Fitting a nanobody to an Mrr domain protein

A site built largely from nonpolar side chains gives a binder few charges to pair with, and poses the problem of covering an uneven surface without leaving gaps or causing clashes. This site, formed from helices and the C-terminal stretch, belonged to a type IV restriction endonuclease Mrr domain-containing protein from Thermoprotei. All structures and binding effects here were computed, and none was tested by experiment.

Target sequence: MVWTWTARKIAKLIRENGVLGKIASLYVASGHAVTLNVKVGEHRVDIVASKDNVKYAIKTHLTSNPVTPKEVEEIANASSKFNAKPTLLIYGSAKIPEETLSKAKELGVKLKRVRKITLTPH

Starting nanobody: QVQLVEYGGGSVQAGGYLRLSCVASGSTSNILVMGWYRQAPGKERELVASIFFGNITNYADSVKGRFTISRDNAKNTVYLQMNSLKPEDTAVYYCAAFVLGSGDYDYWGQGTQVTVSS

Structure prediction before any mutation:
């Protein structure tokens, strides 16, 4: 069996979780354990990914609207609650205004762009 | 249905290099991962390198730093650049793909021989 449990886990994520599953699959392919829709106090984190005792808290930006400083602040606040590295992941081509870039640098939030994934589960 | 064809195998002296390519054709839009396996005489087939959608790569420990997998999506082609070749790299190299569809399917190429002489 060529692509045993990792590829099968990815296939299941994609089938069951739509776009969020496609995004999480990139982390699984990189060797992370992932958990979706995690509640941290009053905050919700779309993906928590962990590898080698490092945790990442990922908020996803799925719309074409410009990425806002508020989204950056939200993931920074949520990640601090459980010692995770904050990432705001932009799925697609949404613009990142200068004020959002500045806020991300100020708060230590990684901005990551991912091209839309066209895989089509049946 | 996906068809995989390997190119670039051959004979080379130790310390040399080769570049393999694998051209995918057919229903290629749902390929989750492509990669290279190898099988030396008397040994089990082993994963050498893989590349998932999103260009995430993985390597066997025995080839890290020497081999590089890459992909040209426009050509549906995956490459394996093999540098600093050793006699231990001698094997038949197989391209493989995992495709998300109505079921989950593995596809294999016919293989290409790589021979590294000391």
């Amino acid at each position: 069996m060529v692509w045993t449990w990792t590829a099968r886990k990815i296939a299941k994520l994609i089938r069951e979780n739509g776009v969020l599953g496609k995004i999480a699959s990139l982390y699984v392919a990189s060797g992370h354990a992932v958990t979706l829709n995690v509640k941290v106090g009053e905050h919700r984190v779309d993906i928590v990914a962990s590898k080698d005792n490092v945790k990442y808290a990922i908020k996803t930006h799925l719309t074409s609207n410009p990425v806002t400083p508020k989204e950056v602040e939200e993931i920074a606040n949520a990640s601090s609650k459980f010692n995770a590295k904050p990432t705001l992941l932009i799925y697609g081509s949404a613009k990142i205004p200068e004020e959002t870039l500045s806020k991300a640098k100020e708060l230590g939030v990684k901005l990551k762009r991912v091209r839309k994934i066209t895989l089509t589960p049946h | 249905q996906v068809q995989l064809v390997e190119y670039g195998g051959g004979s080379v002296q130790a310390g040399g290099y080769l570049r393999l390519s694998c051209v995918a054709s057919g229903s290629t839009s749902n390929i989750l991962v492509m990669g290279w396996y190898r099988q030396a005489p008397g040994k089990e087939r082993e994963l050498v390198a893989s590349i998932f959608f999103g260009n995430i790569t993985n390597y066997a420990d025995s080839v890290k730093g020497r081999f590089t997998i890459s992909r040209d999506n426009a050509k549906n082609t995956v490459y394996l650049q093999m540098n600093s070749l050793k006699p231990e790299d001698t094997a038949v190299y197989y391209c493989a793909a995992f495709v998300l569809g109505s079921g989950d399917y593995d596809y294999w190429g016919q293989g290409t021989q790589v021979t590294v002489s000391s």

Residues are numbered sequentially along each chain, without an antibody numbering scheme. Each round changed the nanobody and compared the result with the best design so far, called the reference.

Round 1 made Phe98Gly in CDR3, where the ring had rested against target Trp3 and Ala7. The prediction was much worse binding, and the starting design remained the reference. The variant could not be placed reliably on the target. Glycine removes the side chain and loosens the backbone, so both packing and loop shape may have suffered.

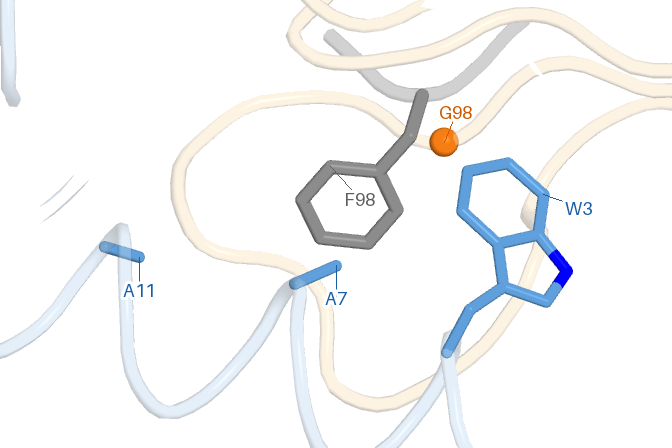
Phe98Gly near target Trp3, Ala7 and Ala11, with the old side chain gray, the new one orange and target residues blue. Here and below, any dashes link polar atoms that lie close in one sampled model; the text goes by what most predictions agree on, which may be fewer bonds.

Round 2 combined Asn30Ser in CDR1 with Phe53Met in CDR2. Asn30 had touched target Leu119 and hydrogen-bonded to the Thr120 backbone, while Phe53 had nestled among target Ile10, Ile14, Ser25, Leu26, Ile117 and Leu119. Predicted affinity fell sharply, and no dependable binding arrangement emerged. Flexible methionine may fill that hollow less well than a ring, but the shorter serine could also have been responsible.

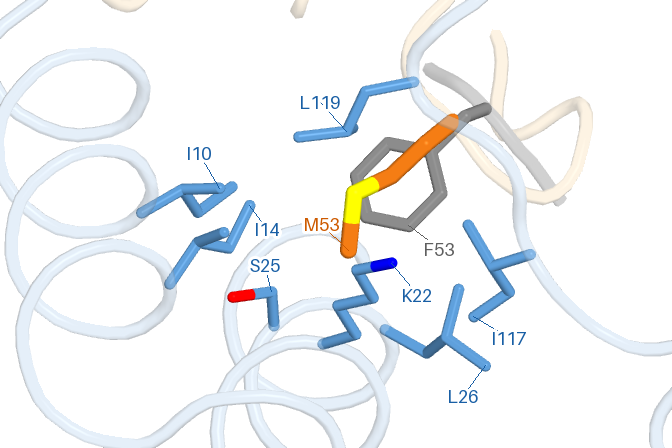
Phe53Met among target Ile10, Ile14, Lys22, Ser25, Leu26, Ile117 and Leu119.

Round 3 paired Phe52Pro with Leu100Trp. Phe52 in CDR2 had covered target Thr6, Ile10 and Ala29, and Leu100 in CDR3 had met target Ala11 and Pro121. Modelled binding deteriorated greatly, leaving the nanobody's position uncertain. Proline could have distorted one loop, or tryptophan crowded the other.

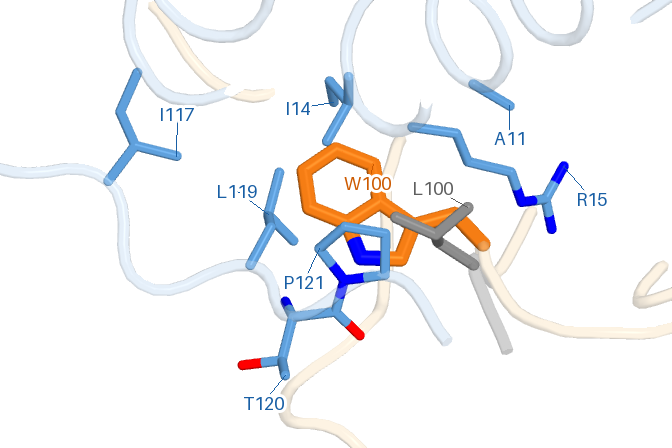
Leu100Trp laid onto the earlier design's pose, beside target Ala11, Ile14, Arg15, Leu119 and Pro121.

Round 4 introduced Gly54Tyr in CDR2, where glycine had only grazed target Leu26. Modelled in the complex, the variant appeared to be a stronger binder, and it became the reference. Tyrosine lay against target Leu26, Val114, Arg115 and Ile117 and hydrogen-bonded to the Arg115 backbone. It probably helped by covering unused surface while supplying a polar partner for the main chain.

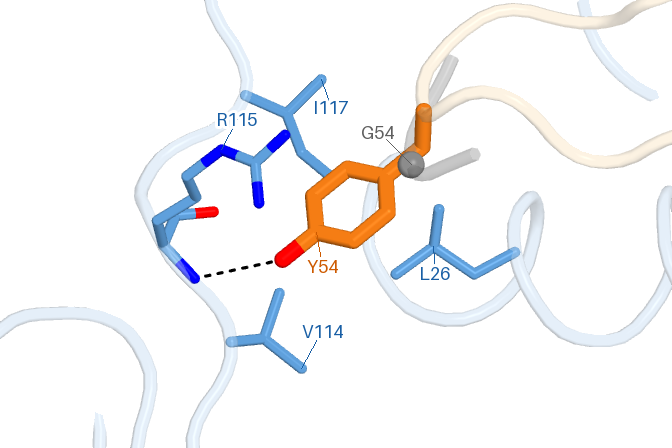
Gly54Tyr beside target Leu26, Val114, Arg115 and Ile117.

Round 5 joined Ile56Arg to Leu100Phe. Ile56 in CDR2 had contacted target Leu26 and Ala29, and Leu100 now reached target Ala11, Ile14 and Pro121. The computed verdict was much worse, with no trustworthy model of the complex. A charge on a nonpolar patch and a rigid ring in place of leucine were both plausible causes.

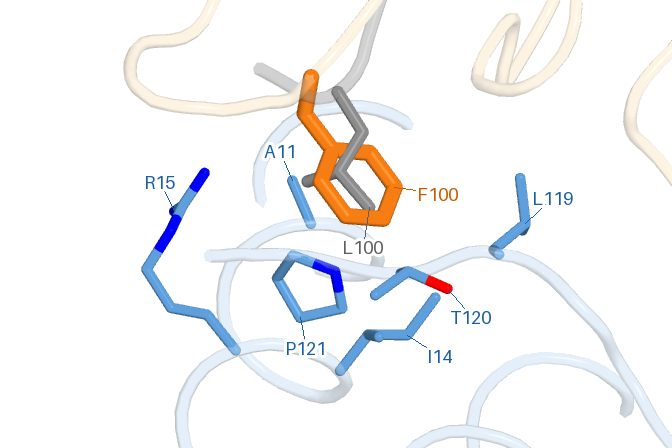
Leu100Phe near target Ala11, Ile14, Arg15, Leu119, Thr120 and Pro121.

Round 6 made Ile56Ala alone, shortening the side chain that had spanned target Leu26 and Ala29. Predicted affinity decreased steeply. Alanine still met Ala29 but no longer reached Leu26, suggesting that this position needed more nonpolar bulk than a methyl group.

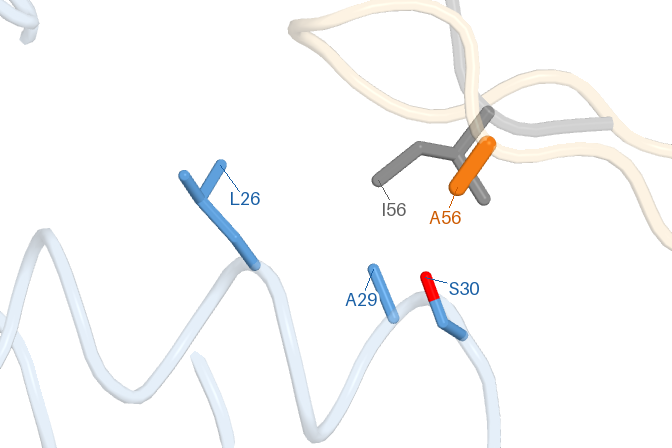
Ile56Ala beside target Leu26, Ala29 and Ser30.

Round 7 combined Ile56Val, at the same patch, with Ser102Pro in CDR3, where serine had brushed target Arg15 and His122. Binding deteriorated in the prediction. Val56 touched target Ala29 and Ser30 but missed Leu26, Pro102 stayed marginally near Arg15, and nanobody Tyr37 gained contact with target Met1. Valine may have been too short, although proline's share was not separated.

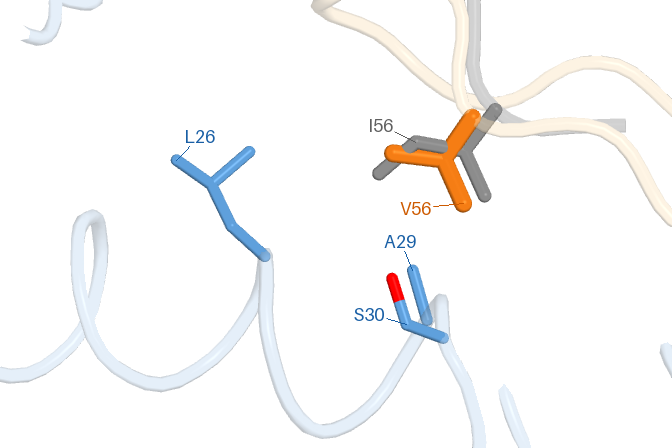
Ile56Val beside target Leu26, Ala29 and Ser30.

Round 8 brought together Ser50Ile and Gly101Lys. Ser50 in CDR2 had adjoined target Trp3, and the backbone of Gly101 in CDR3 had hydrogen-bonded to target Arg15. The modelled variant looked like a far weaker binder. Ile50 kept the Trp3 contact, while Lys101 lost the hydrogen bond and only skimmed Arg15. Repulsion between lysine and arginine, or crowding by isoleucine, might have accounted for it.

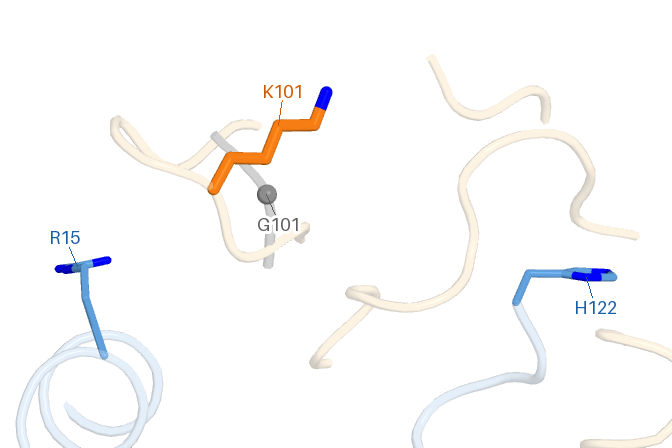
Gly101Lys near target Arg15 and His122.

Round 9 tested Phe53Val with Asp104Glu. Phe53 had contacted target Ile10, Ser25, Leu26, Ile117 and Leu119, and Asp104 in CDR3 had formed a salt bridge with target Arg15. The pair was predicted to bind much worse. Val53 retained only a faint touch on Leu119, whereas Glu104 bridged both target Arg8 and Arg15 and met Ala11. The likeliest reading was that added charge pairing could not repay an emptied hydrophobic hollow.

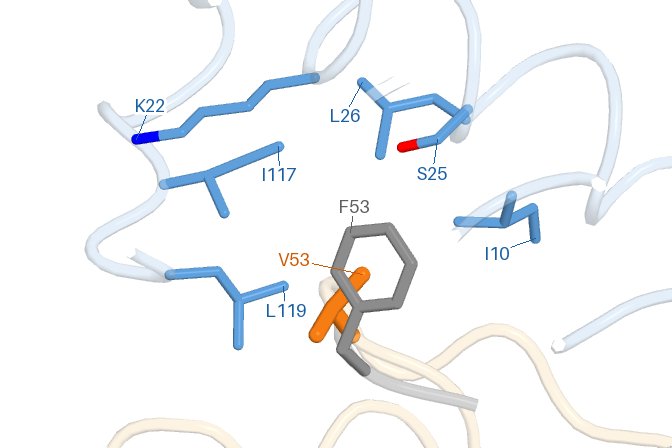
Phe53Val among target Ile10, Lys22, Ser25, Leu26, Ile117 and Leu119.

Round 10 made Gly101Asn alone, replacing the residue whose backbone had bonded to target Arg15. Predicted affinity was roughly maintained, and the reference stood. Asparagine lost the bond and made only glancing contact with target Arg15 and His122. That hydrogen bond therefore seemed dispensable, at least with a modest, neutral replacement.

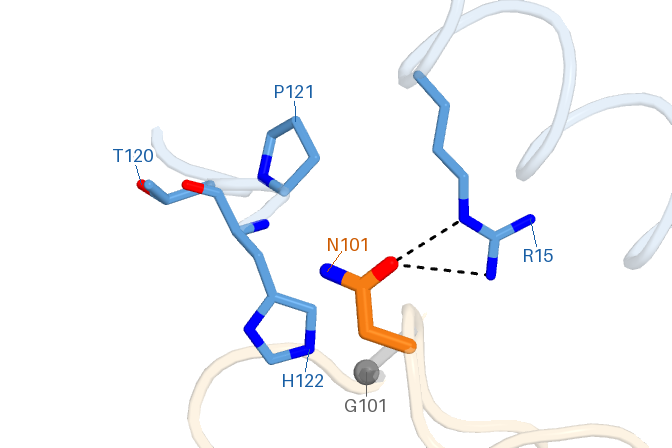
Gly101Asn near target Arg15, Thr120, Pro121 and His122.

Round 11 paired Ser50Ala with Ala96Thr in CDR3, both at positions that had bordered target Trp3. Modelled binding held about steady, so neither was adopted. Ala50 still lay against the ring, while Thr96 made only slight contact. Small residues appeared to be tolerated here without offering an advantage.

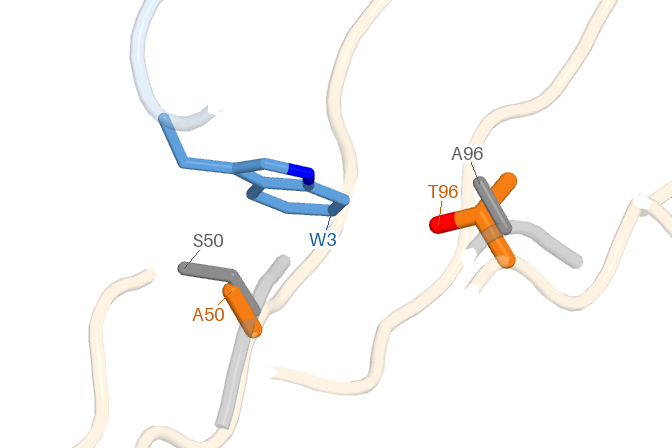
Ser50Ala and Ala96Thr around target Trp3.

Round 12 combined Ile56His with Gly101Glu, replacing the residues that had met target Leu26 and Ala29 and bonded to target Arg15, respectively. In the model, the variant seemed a much weaker binder. His56 kept only Ala29, and Glu101 found no stable partner despite its charge. Nanobody Asn30 also lost its bond to target Thr120, while nanobody Phe53 and Tyr54 lost target Leu26 and Val114, respectively. Either change might have unsettled the wider interface.

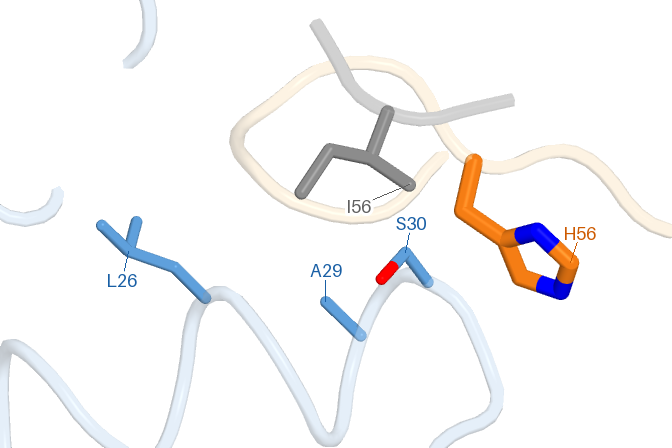
Ile56His beside target Leu26, Ala29 and Ser30.

Round 13 tried Ile56Phe, placing a ring where isoleucine had covered target Leu26 and Ala29. The prediction was worse binding. Phe56 touched both and added target Ser30, but other contacts shifted. Nanobody Phe52 traded target Ala29 for Ala7, nanobody Phe53 lost target Ser25, and nanobody Tyr37 lost a hydrogen bond to target Trp3. The larger side chain apparently fitted at its neighbors' expense.

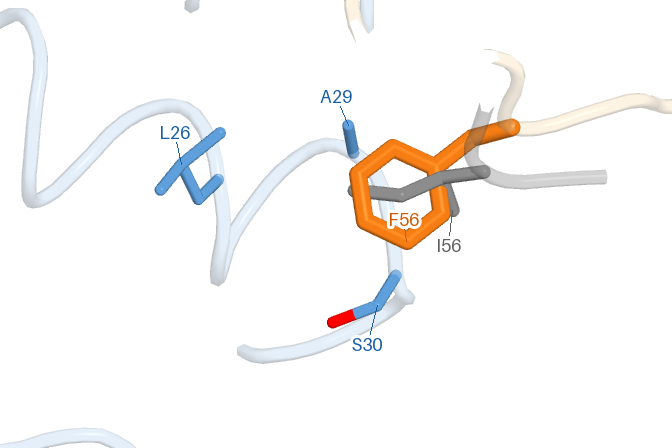
Ile56Phe beside target Leu26, Ala29 and Ser30.

Round 14 made Ile31Phe and Leu32Ile in CDR1. Ile31 had scarcely reached target Leu119, while Leu32 had contacted target Ile10, Ala11 and Leu119. Predicted affinity increased, and both changes joined Tyr54 in the new reference. Phe31 remained peripheral, Ile32 settled against target Ala7, Ile10 and Ala11, and nanobody Leu100 gained target Leu119 and Thr120. The two loops may have divided the surface more efficiently, though neither change could be credited alone.

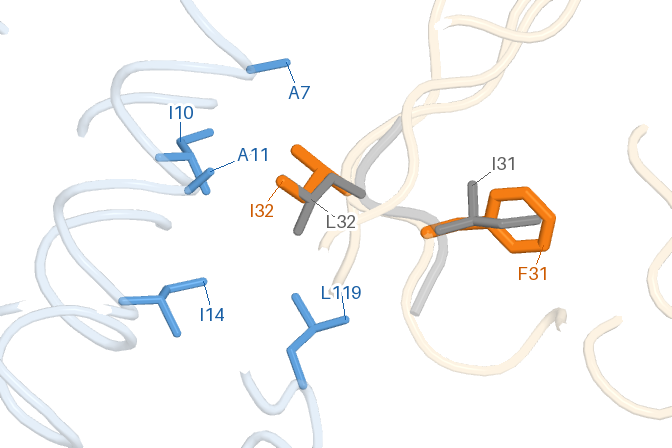
Leu32Ile and Ile31Phe near target Ala7, Ile10, Ala11, Ile14 and Leu119.

Round 15 made Ile56Leu, at a position that in this reference touched target Leu26, Ala29 and Ser30. Computed binding deteriorated. Leucine kept Leu26 and Ala29 but lost Ser30, a difference too small to explain the result clearly. Since the two residues are isomers, the branching of the side chain probably mattered as well as its size.

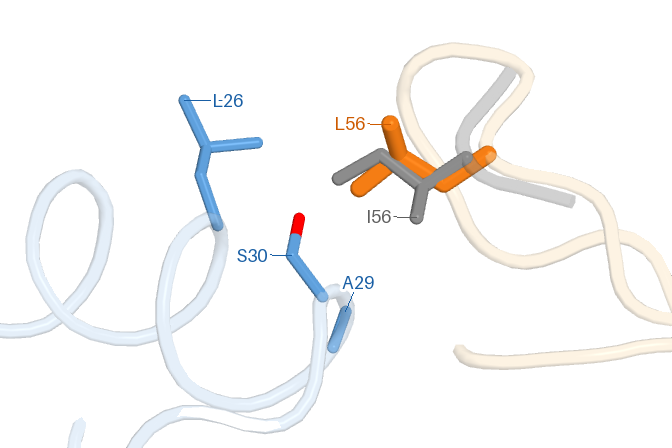
Ile56Leu beside target Leu26, Ala29 and Ser30.

Round 16 paired Leu100Gln with Gly101Ala. Leu100 had contacted target Ala11, Ile14, Leu119, Thr120 and Pro121, and Gly101 had bonded to target Arg15. The modelled variant appeared to bind more weakly. Gln100 kept only Ala11, adding a hydrogen bond to its backbone, and Ala101 made no lasting contact. Because asparagine had been tolerated at 101, the loss of leucine's broad packing was the likelier cause.

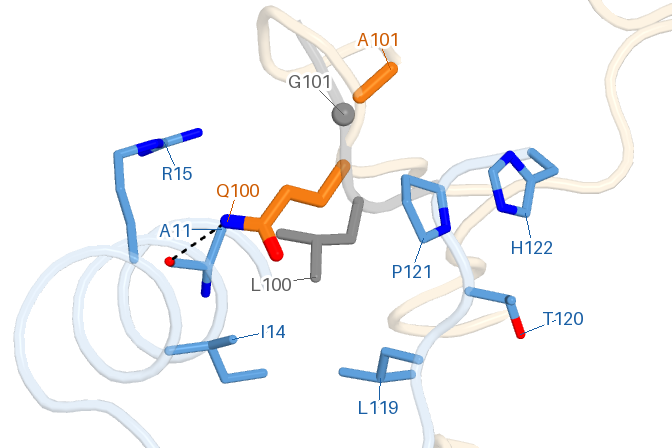
Leu100Gln and Gly101Ala near target Ala11, Ile14, Arg15, Leu119 and Pro121.

Round 17 combined Asn55Asp and Asn58His in CDR2. Asn55 had lacked a steady partner, and Asn58 had hydrogen-bonded to the backbone of target Ala29. The prediction was better binding, and this variant became the reference. His58 preserved the bond and added contact with target Ser30, while Asp55 lightly touched target Arg115. Extra packing, attraction between opposite charges, or both may have helped.

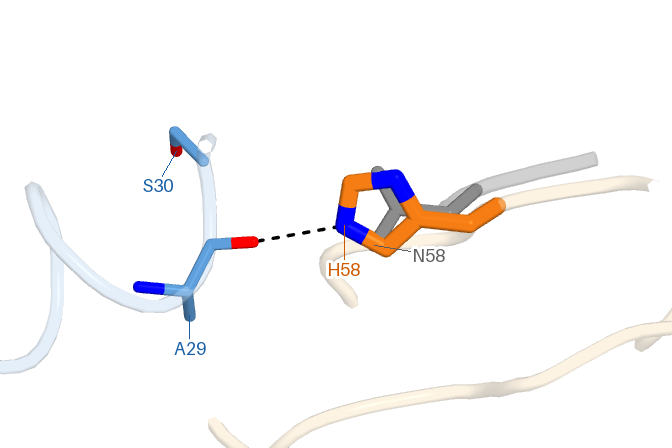
Asn58His beside target Ala29 and Ser30.

The best design overall thus carried Ile31Phe, Leu32Ile, Gly54Tyr, Asn55Asp and Asn58His. It was predicted to bind far better than the starting nanobody, with a confidently modelled interface.

Final nanobody: QVQLVEYGGGSVQAGGYLRLSCVASGSTSNFIVMGWYRQAPGKERELVASIFFYDITHYADSVKGRFTISRDNAKNTVYLQMNSLKPEDTAVYYCAAFVLGSGDYDYWGQGTQVTVSS

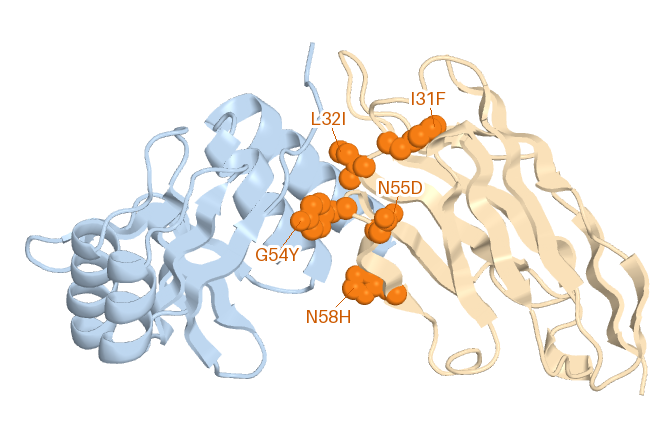
The final complex, with the target pale blue, the nanobody pale orange and side chains differing from the start shown as orange spheres.

For this target, the predictions favored close nonpolar packing edged with hydrogen bonds to its backbone. In CDR2, that meant phenylalanines at 52 and 53 around target Ile10, tyrosine at 54 reaching target Val114 and Arg115, and isoleucine at 56 over target Leu26 and Ala29. Nanobody Ile32 and Phe98 covered the helix around target Ala7, and Leu100 linked that helix to the target's tail. Nanobody Val33, Tyr37, Leu47 and Ala96 surrounded target Trp3, while Asn30 and His58 bonded to the backbones of target Thr120 and Ala29.

The predictions argued against stripping the ring from nanobody position 98 and against every replacement tried at 56. Less certainly, because the changes came in pairs, they disfavored losing the rings at 52 and 53, putting aromatic or polar residues at 100, and placing a charge at 101. The most promising approach was to preserve the existing packing and extend it onto uncovered surface nearby.